# Minibinder design against a MaoC family dehydratase

The target was a MaoC family dehydratase from Pseudomonadota.

Target sequence: MQAGDSQRWFDDFKIGQRFETDGYTFTESGIIDFALQYDPQYFHLDRERAAGSIYGGLIASGFQTLAVVFRLIVQARVFGPGNMGGKGMDDVRWQRAVRPGDTLRVTCEVLELLPSSHPDRGNMRMSFRAWNQYNETALTGVLMPVIQRRPK

Starting binder sequence: SQIRRNLLELAKKFREQKTIDVAEYRRISQAVAQTDDRELYQDAVAFGYHAAAMVRSDGNPKLADQAEQVVAELKAGWKANGNN

In silico complex, binder last:
């Protein structure tokens, strides 16, 4: 476990700081289950129809891949104990389909550290890049977490 | 249909070769625009955006722009053929 991942408050972040996560392997059953709940398009849940489509097989919902990105970032304890949620995301782009058997990892980089109108916290912009087992980019975006300063 | 089979073959080559034959995509798209097959039209548009996103991510923005230009031509041809 790297030093500082359970002790990192807003003032401990630095612009250009990078984080890398563990991997997450997508399964066919996981892809279908997510699609049944949240994104019931045929190329996410119907194996036979997906095989005959321009996708050539099942692909994960873009919403699922984004959720997995966030899961990996949380598991890597990137935000630290002061995470107060986020203001949104910018520039989320999906560049490549994610298929059963693919493994995603995430690299994050701190782009901006900004003061808040509340003196006990700060605002961050952090890029993420999700990449597969072939080092191919699957999706990118920018997170805007609000992080508490170290309690007095 | 033969047009659909041609689109699927183009998509297969794209997945295998990780590049798009823009001239062939244009030829297929011109044929798609002359049909009344909305599902085929939607698939041809989706393919173009999907291919453009991938090749742009792989560092080929000019090829991505060419694919997106074909999408624009397809949409214009579809509308000009009396479809919406």

All structures and outcomes here were predicted computationally, and none was tested by experiment.

## Helix 1 and the following loop

With R15Y, the binder was expected to bind less tightly than the starting design. Arg15, in binder helix 1, hydrogen-bonded to the backbone of target Ile54 and lay against Tyr55, close to the like-charged Arg99. Tyrosine kept the bond and the packing without the repulsion, while contact with Ile54 passed from binder Phe47 to Asp43. That shift suggested that the rigid ring fitted less well than arginine's flexible chain.

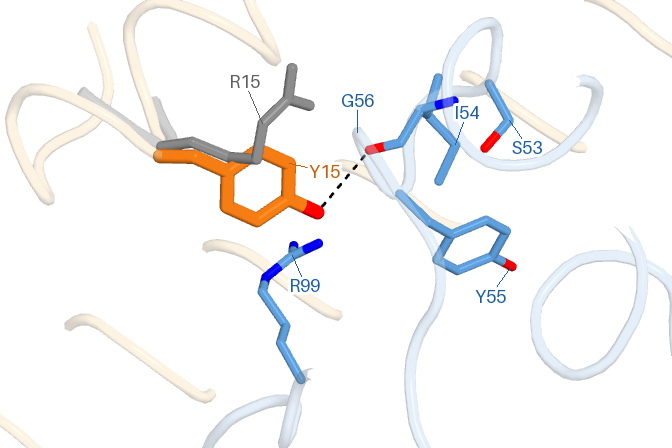
R15Y beside target Ser53, Ile54, Tyr55, Gly56 and Arg99, with the old side chain gray, the new one orange and target residues blue. Here and below, any dashes link polar atoms that lie close in one sampled model; the text counts only contacts that most of the models share.

Set against K18E, the starting design was predicted to be the better binder. Lys18, in a binder loop, formed a salt bridge with target Glu136. Glutamate put two negative charges side by side, probably turning attraction into repulsion.

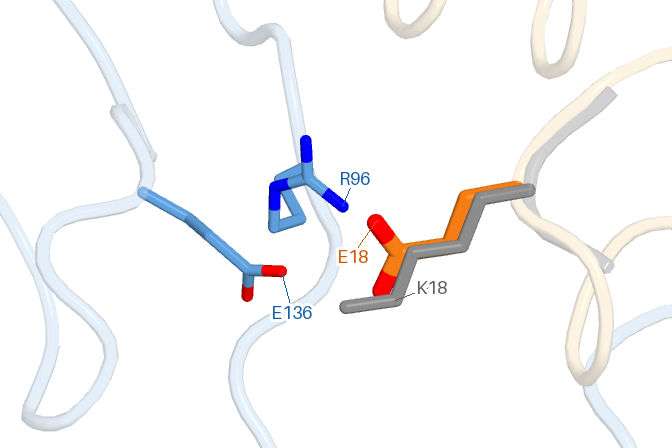
K18E with target Arg96 and Glu136.

## Helix 3 and its neighbors

When the binder carried H50F, its predicted affinity rose, and this variant became the best design so far. His50, in binder helix 3, rested on target Tyr55. Phenylalanine kept that contact and also reached Ala97, so a larger, less polar ring seemed to suit this hydrophobic patch.

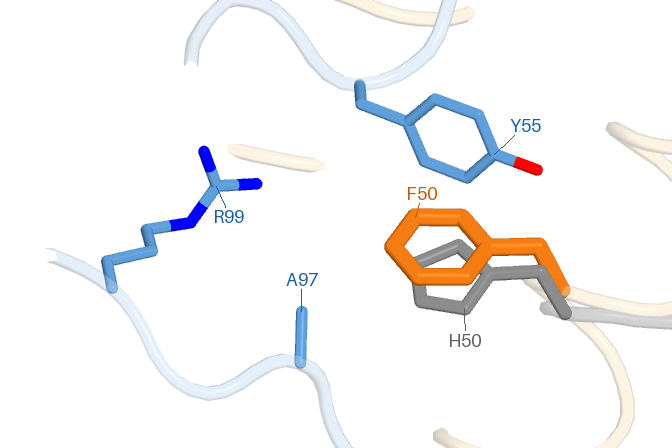
H50F with target Tyr55, Ala97 and Arg99.

Following A46R+F50N+D58S, the target was predicted to be bound far more weakly than by the best design so far. In binder helix 3, Ala46 had grazed target Ile54 and Tyr55, Phe50 had covered Tyr55 and Ala97, and Asp58 had formed a salt bridge with Arg96. The variant could not be placed reliably on the target. Crowding, loss of the ring and loss of the charge were all possible causes.

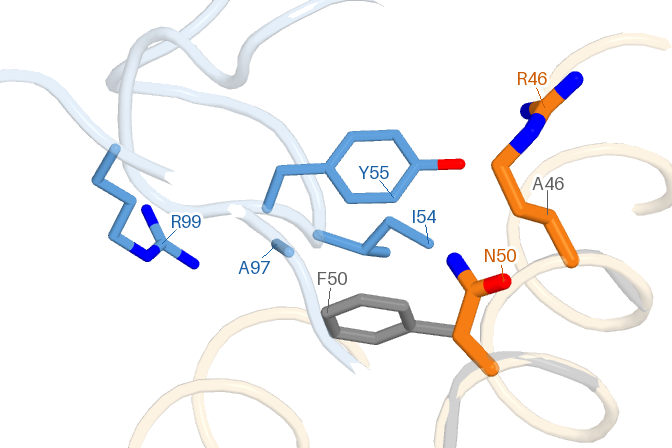
A46R and F50N laid onto the earlier design's pose, with target Ile54, Tyr55, Ala97 and Arg99.

With M54F, the binder was expected to bind much less tightly. Met54 in binder helix 3 lay against target Arg96, and phenylalanine did too. Binder Lys18 even ceased to sit near that arginine's like charge, so the contacts did not explain the drop. A rigid ring may have adapted to Arg96 less well than an unbranched chain.

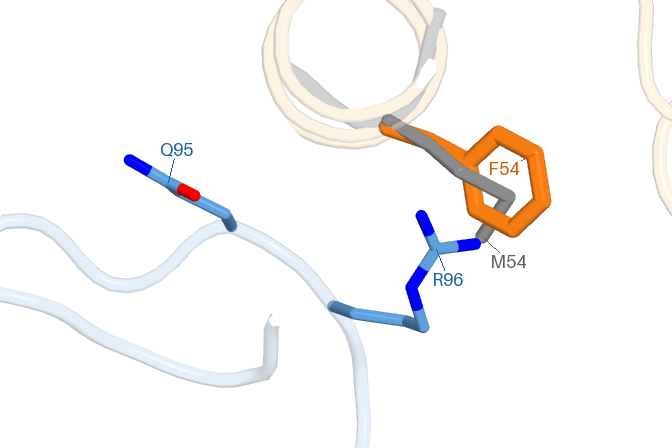
M54F with target Gln95 and Arg96.

Compared with A11W+D43K+F50Y, the best design so far was predicted to be the better binder by a wide margin. Binder Ala11 had sat against target Ile54, Asp43 had brushed Tyr42 and Ile54, and Phe50 had met Tyr55 and Ala97. No dependable binding position emerged for the variant. Tryptophan may have been too large for alanine's space, though its effect was not isolated.

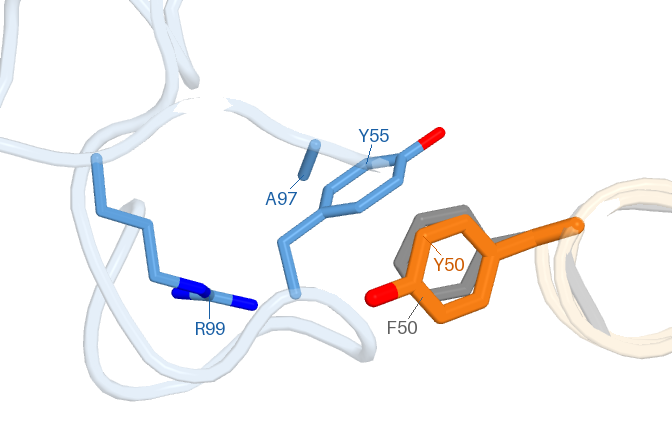
F50Y laid onto the earlier design's pose, with target Tyr55, Ala97 and Arg99.

When the binder carried L7I+E39Y+M54F, its predicted affinity fell sharply. Leu7 in binder helix 1 had packed against target Ile54, which isoleucine only skimmed, and binder Phe47 lost its contact there too. Tyrosine gave up the salt bridge from binder Glu39 to target Arg49. Phe54 stayed against target Arg96, binder Ser57 gained a hydrogen bond to that arginine, and binder Arg15 and Lys18 no longer sat near like charges. M54F had caused a large drop alone, so the cost of the other substitutions was unclear.

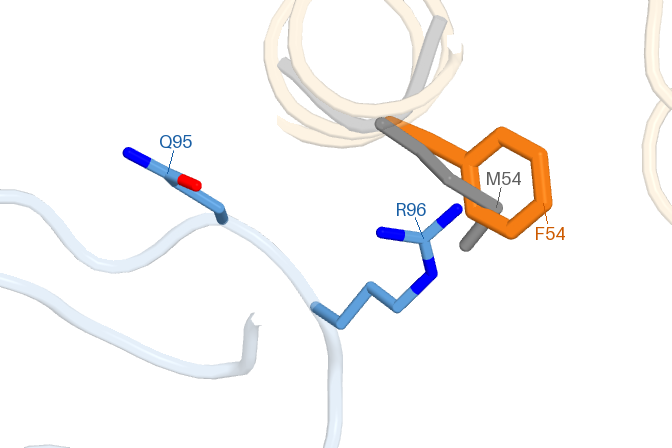
M54F with target Gln95 and Arg96.

## The loop beside target Glu136

Following K18H, the target was predicted to be bound less well. Binder Lys18 paired with target Glu136 while lying near the like-charged Arg96. Histidine, shorter and mostly neutral, made no lasting contact. As with glutamate, the result suggested that the salt bridge was worth keeping, even with Arg96 nearby.

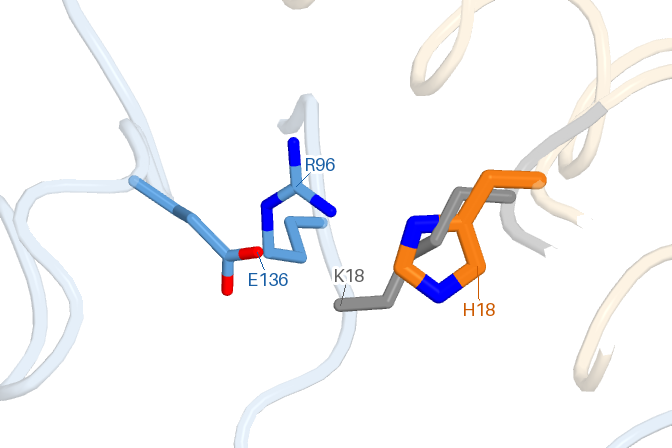
K18H with target Arg96 and Glu136.

## Around target Gln95 and Arg96

With L7F+M54T+D58L, the binder was expected to bind far less tightly. Binder Leu7 had touched target Ile54, while Met54 and Asp58 had held target Arg96 through packing and charge. The variant's position on the target was uncertain. Both regions changed together, so no single substitution could be blamed.

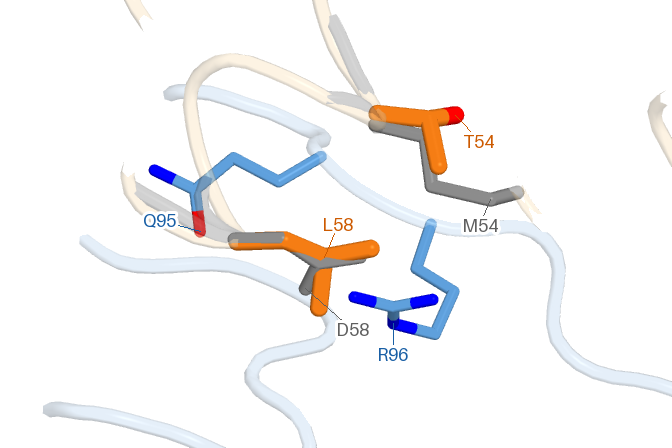
M54T and D58L laid onto the earlier design's pose, with target Gln95 and Arg96.

Once A53P was introduced, the best design so far was outperformed in predicted binding, and the variant took its place. Proline, like the alanine before it in binder helix 3, rested on target Gln95. Binder Arg15 gained contact with target Gly56, while Phe47 drew back from target Ile54. Proline usually disrupts helices, but here it may have reshaped the backbone helpfully. The contacts alone did not settle the reason.

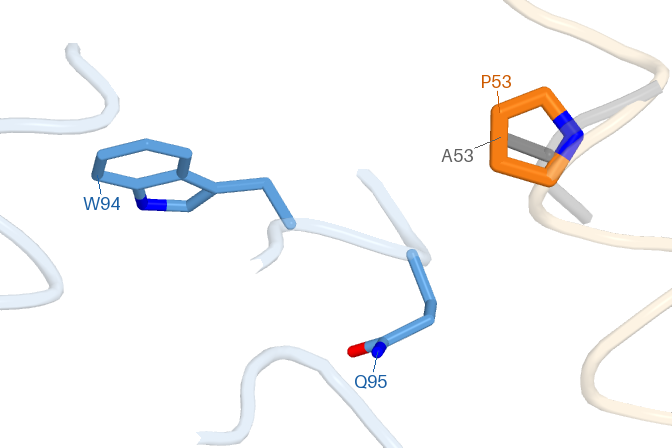
A53P with target Trp94 and Gln95.

When the binder carried D58T, its predicted affinity fell. The salt bridge from binder Asp58 to target Arg96 gave way to a glancing contact, presumably because threonine had no charge to offer the arginine.

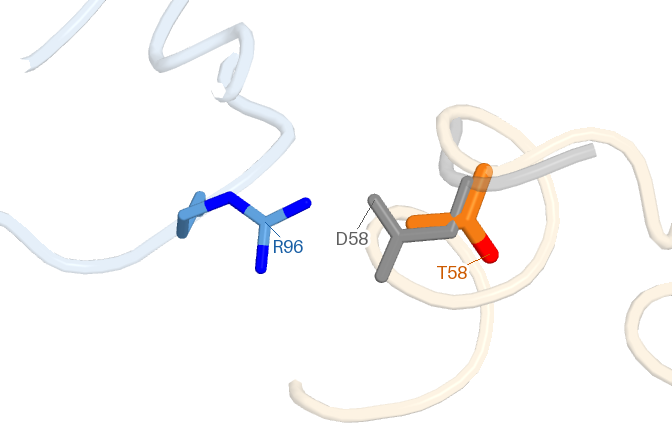
D58T with target Arg96.

Following D36T+F47M+M54Q, the target was predicted to be bound better, making this variant the best design so far. Binder loop position 36 had no stable target contact before or after. In helix 3, Met47 packed against target Ile54, which Phe47 had only grazed. Gln54 kept methionine's packing on target Arg96 and its backbone-to-backbone hydrogen bond with Gln95. Binder Lys18 no longer sat near Arg96, and Phe50 lost contact with target Ala97. Closer packing around Ile54 may have helped, but no substitution could be credited separately.

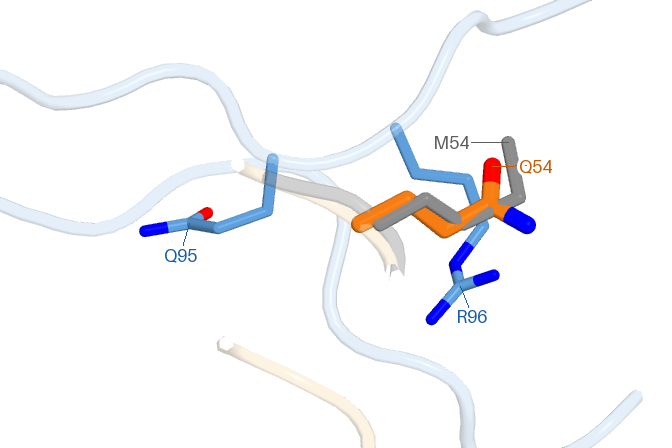
M54Q with target Gln95 and Arg96.

## Around the target's Ile54 loop

With R38K, the binder was expected to bind about as tightly, and the substitution was not kept. Neither arginine nor lysine at this position in binder helix 3 made lasting contact with the target, and the positive charge was unchanged.

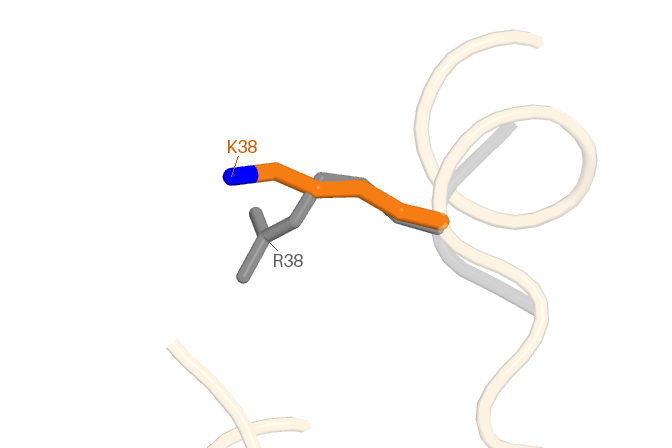
R38K, with no target residue close enough to be drawn.

Against L8F+A11P+D43G, the best design so far was predicted to be much the better binder. Binder Leu8 had packed against target Ser53 and Ile54, Ala11 against Ile54, and Asp43 had lightly touched Tyr42 and Ile54. The variant yielded no trustworthy binding position. Phenylalanine could have crowded the target loop, or proline and glycine could have destabilized the binder's helices.

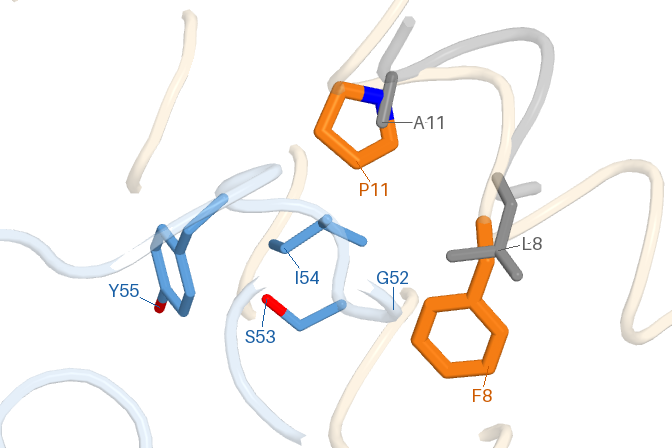
L8F and A11P laid onto the earlier design's pose, with target Gly52, Ser53, Ile54 and Tyr55.

When the best design so far carried R15Y, its predicted affinity fell steeply. Binder Arg15 by then lay against target Gly56 as well as Tyr55, still bonded to the Ile54 backbone and still near Arg99. With tyrosine, the binder could not be positioned with confidence. The penalty was larger than in the starting design, perhaps because the altered interface left less room for a ring.

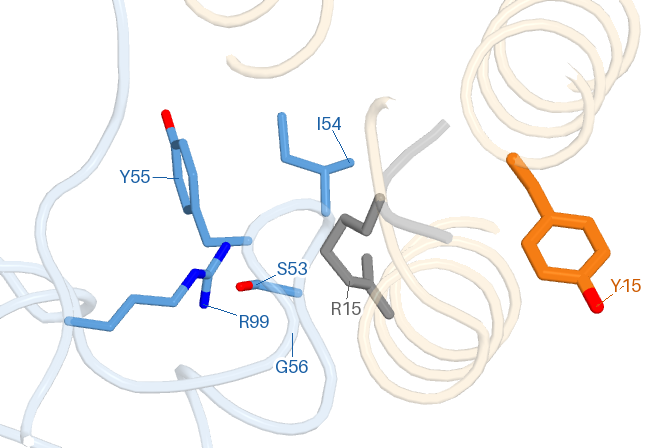
R15Y laid onto the earlier design's pose, with target Ser53, Ile54, Tyr55, Gly56 and Arg99.

Following R15Q, the target was predicted to be bound less well. Glutamine hydrogen-bonded to the backbones of target Ile54 and Tyr55 and avoided the repulsion from Arg99, while binder Phe50 regained target Ala97. However, arginine's packing against Tyr55 and Gly56 was lost. Together with the tyrosine variants, this suggested that the site favored a side chain both long and flexible.

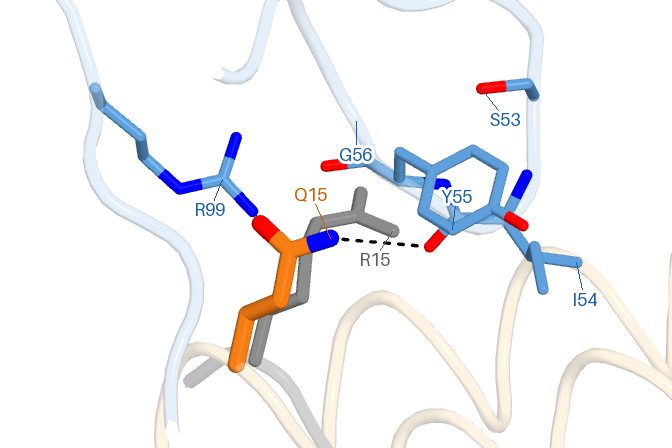
R15Q with target Ser53, Ile54, Tyr55, Gly56 and Arg99.

## Helix 3 facing target Arg96 and Tyr55

With Q54E, the binder was expected to bind less tightly. Glutamate kept binder Gln54's backbone bond to target Gln95 and its packing against Arg96, and added a salt bridge to that arginine. Meanwhile, binder Met47 lost target Ile54, and Lys18 came near Arg96 again. Because binder Asp58 already paired with Arg96, another acid may have added too little to offset these shifts.

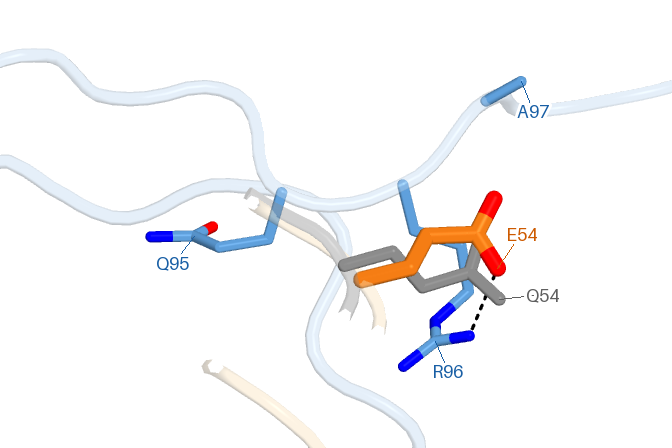
Q54E with target Gln95, Arg96 and Ala97.

Compared with D58Q, the best design so far remained the better binder in the prediction. Glutamine replaced binder Asp58's salt bridge to target Arg96 with a hydrogen bond. Since neutral threonine had also fallen short, the negative charge itself appeared to matter.

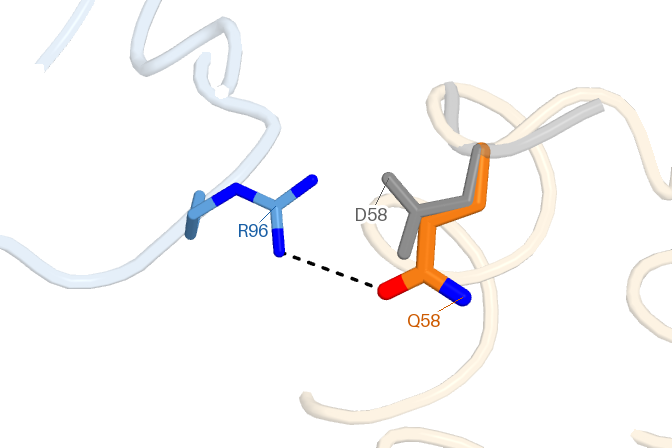
D58Q with target Arg96.

When the binder carried F50Y, its predicted affinity held roughly steady, and phenylalanine was retained. Tyrosine kept binder Phe50's contact with target Tyr55, reached Ile54 and hydrogen-bonded to Arg99. The cost of taking its hydroxyl out of water may have canceled those gains.

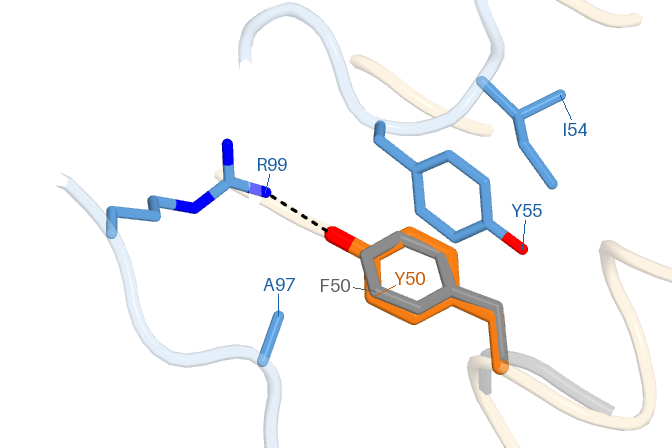
F50Y with target Ile54, Tyr55, Ala97 and Arg99.

## The whole interface

The best design overall carried D36T+F47M+H50F+A53P+M54Q. It was predicted to bind far better than the starting design, with a confidently modeled interface.

Final binder sequence: SQIRRNLLELAKKFREQKTIDVAEYRRISQAVAQTTDRELYQDAVAMGYFAAPQVRSDGNPKLADQAEQVVAELKAGWKANGNN

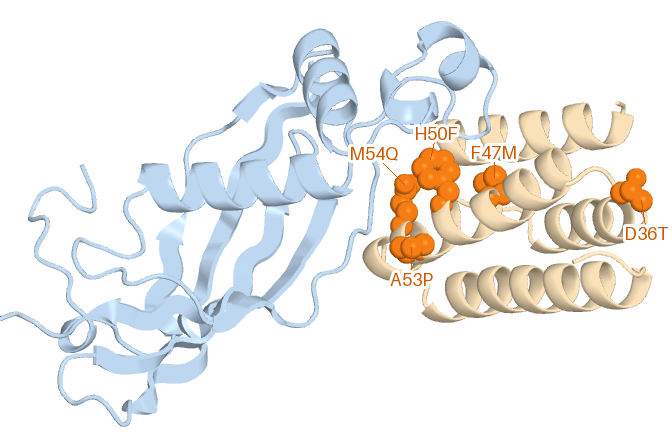
The final complex, with the target pale blue, the binder pale orange and side chains that differ from the start as orange spheres.

Around target Ile54, the predictions favored hydrophobic packing from binder Leu7, Leu8, Ala11 and Met47, although none of these was tested alone. At target Tyr55, they favored a long, flexible arginine at binder position 15, which also bonded to the Ile54 backbone. At binder position 50, phenylalanine was preferred to histidine, and tyrosine served about equally well.

Along target Gln95 and Arg96, the predictions favored binder Pro53 and a neutral, flexible side chain such as glutamine or methionine at position 54, with Ser57 alongside. They also favored opposite charges for binder Lys18 with target Glu136 and binder Asp58 with target Arg96. Binder Glu39 paired similarly with target Arg49 but was never changed alone.

The predictions argued against replacing binder Arg15, removing the charge at 18 or 58, and placing phenylalanine or glutamate at 54. Combinations that put bulky residues or proline into helix 1 also fared poorly. An added hydrogen bond or salt bridge did not by itself ensure tighter predicted binding.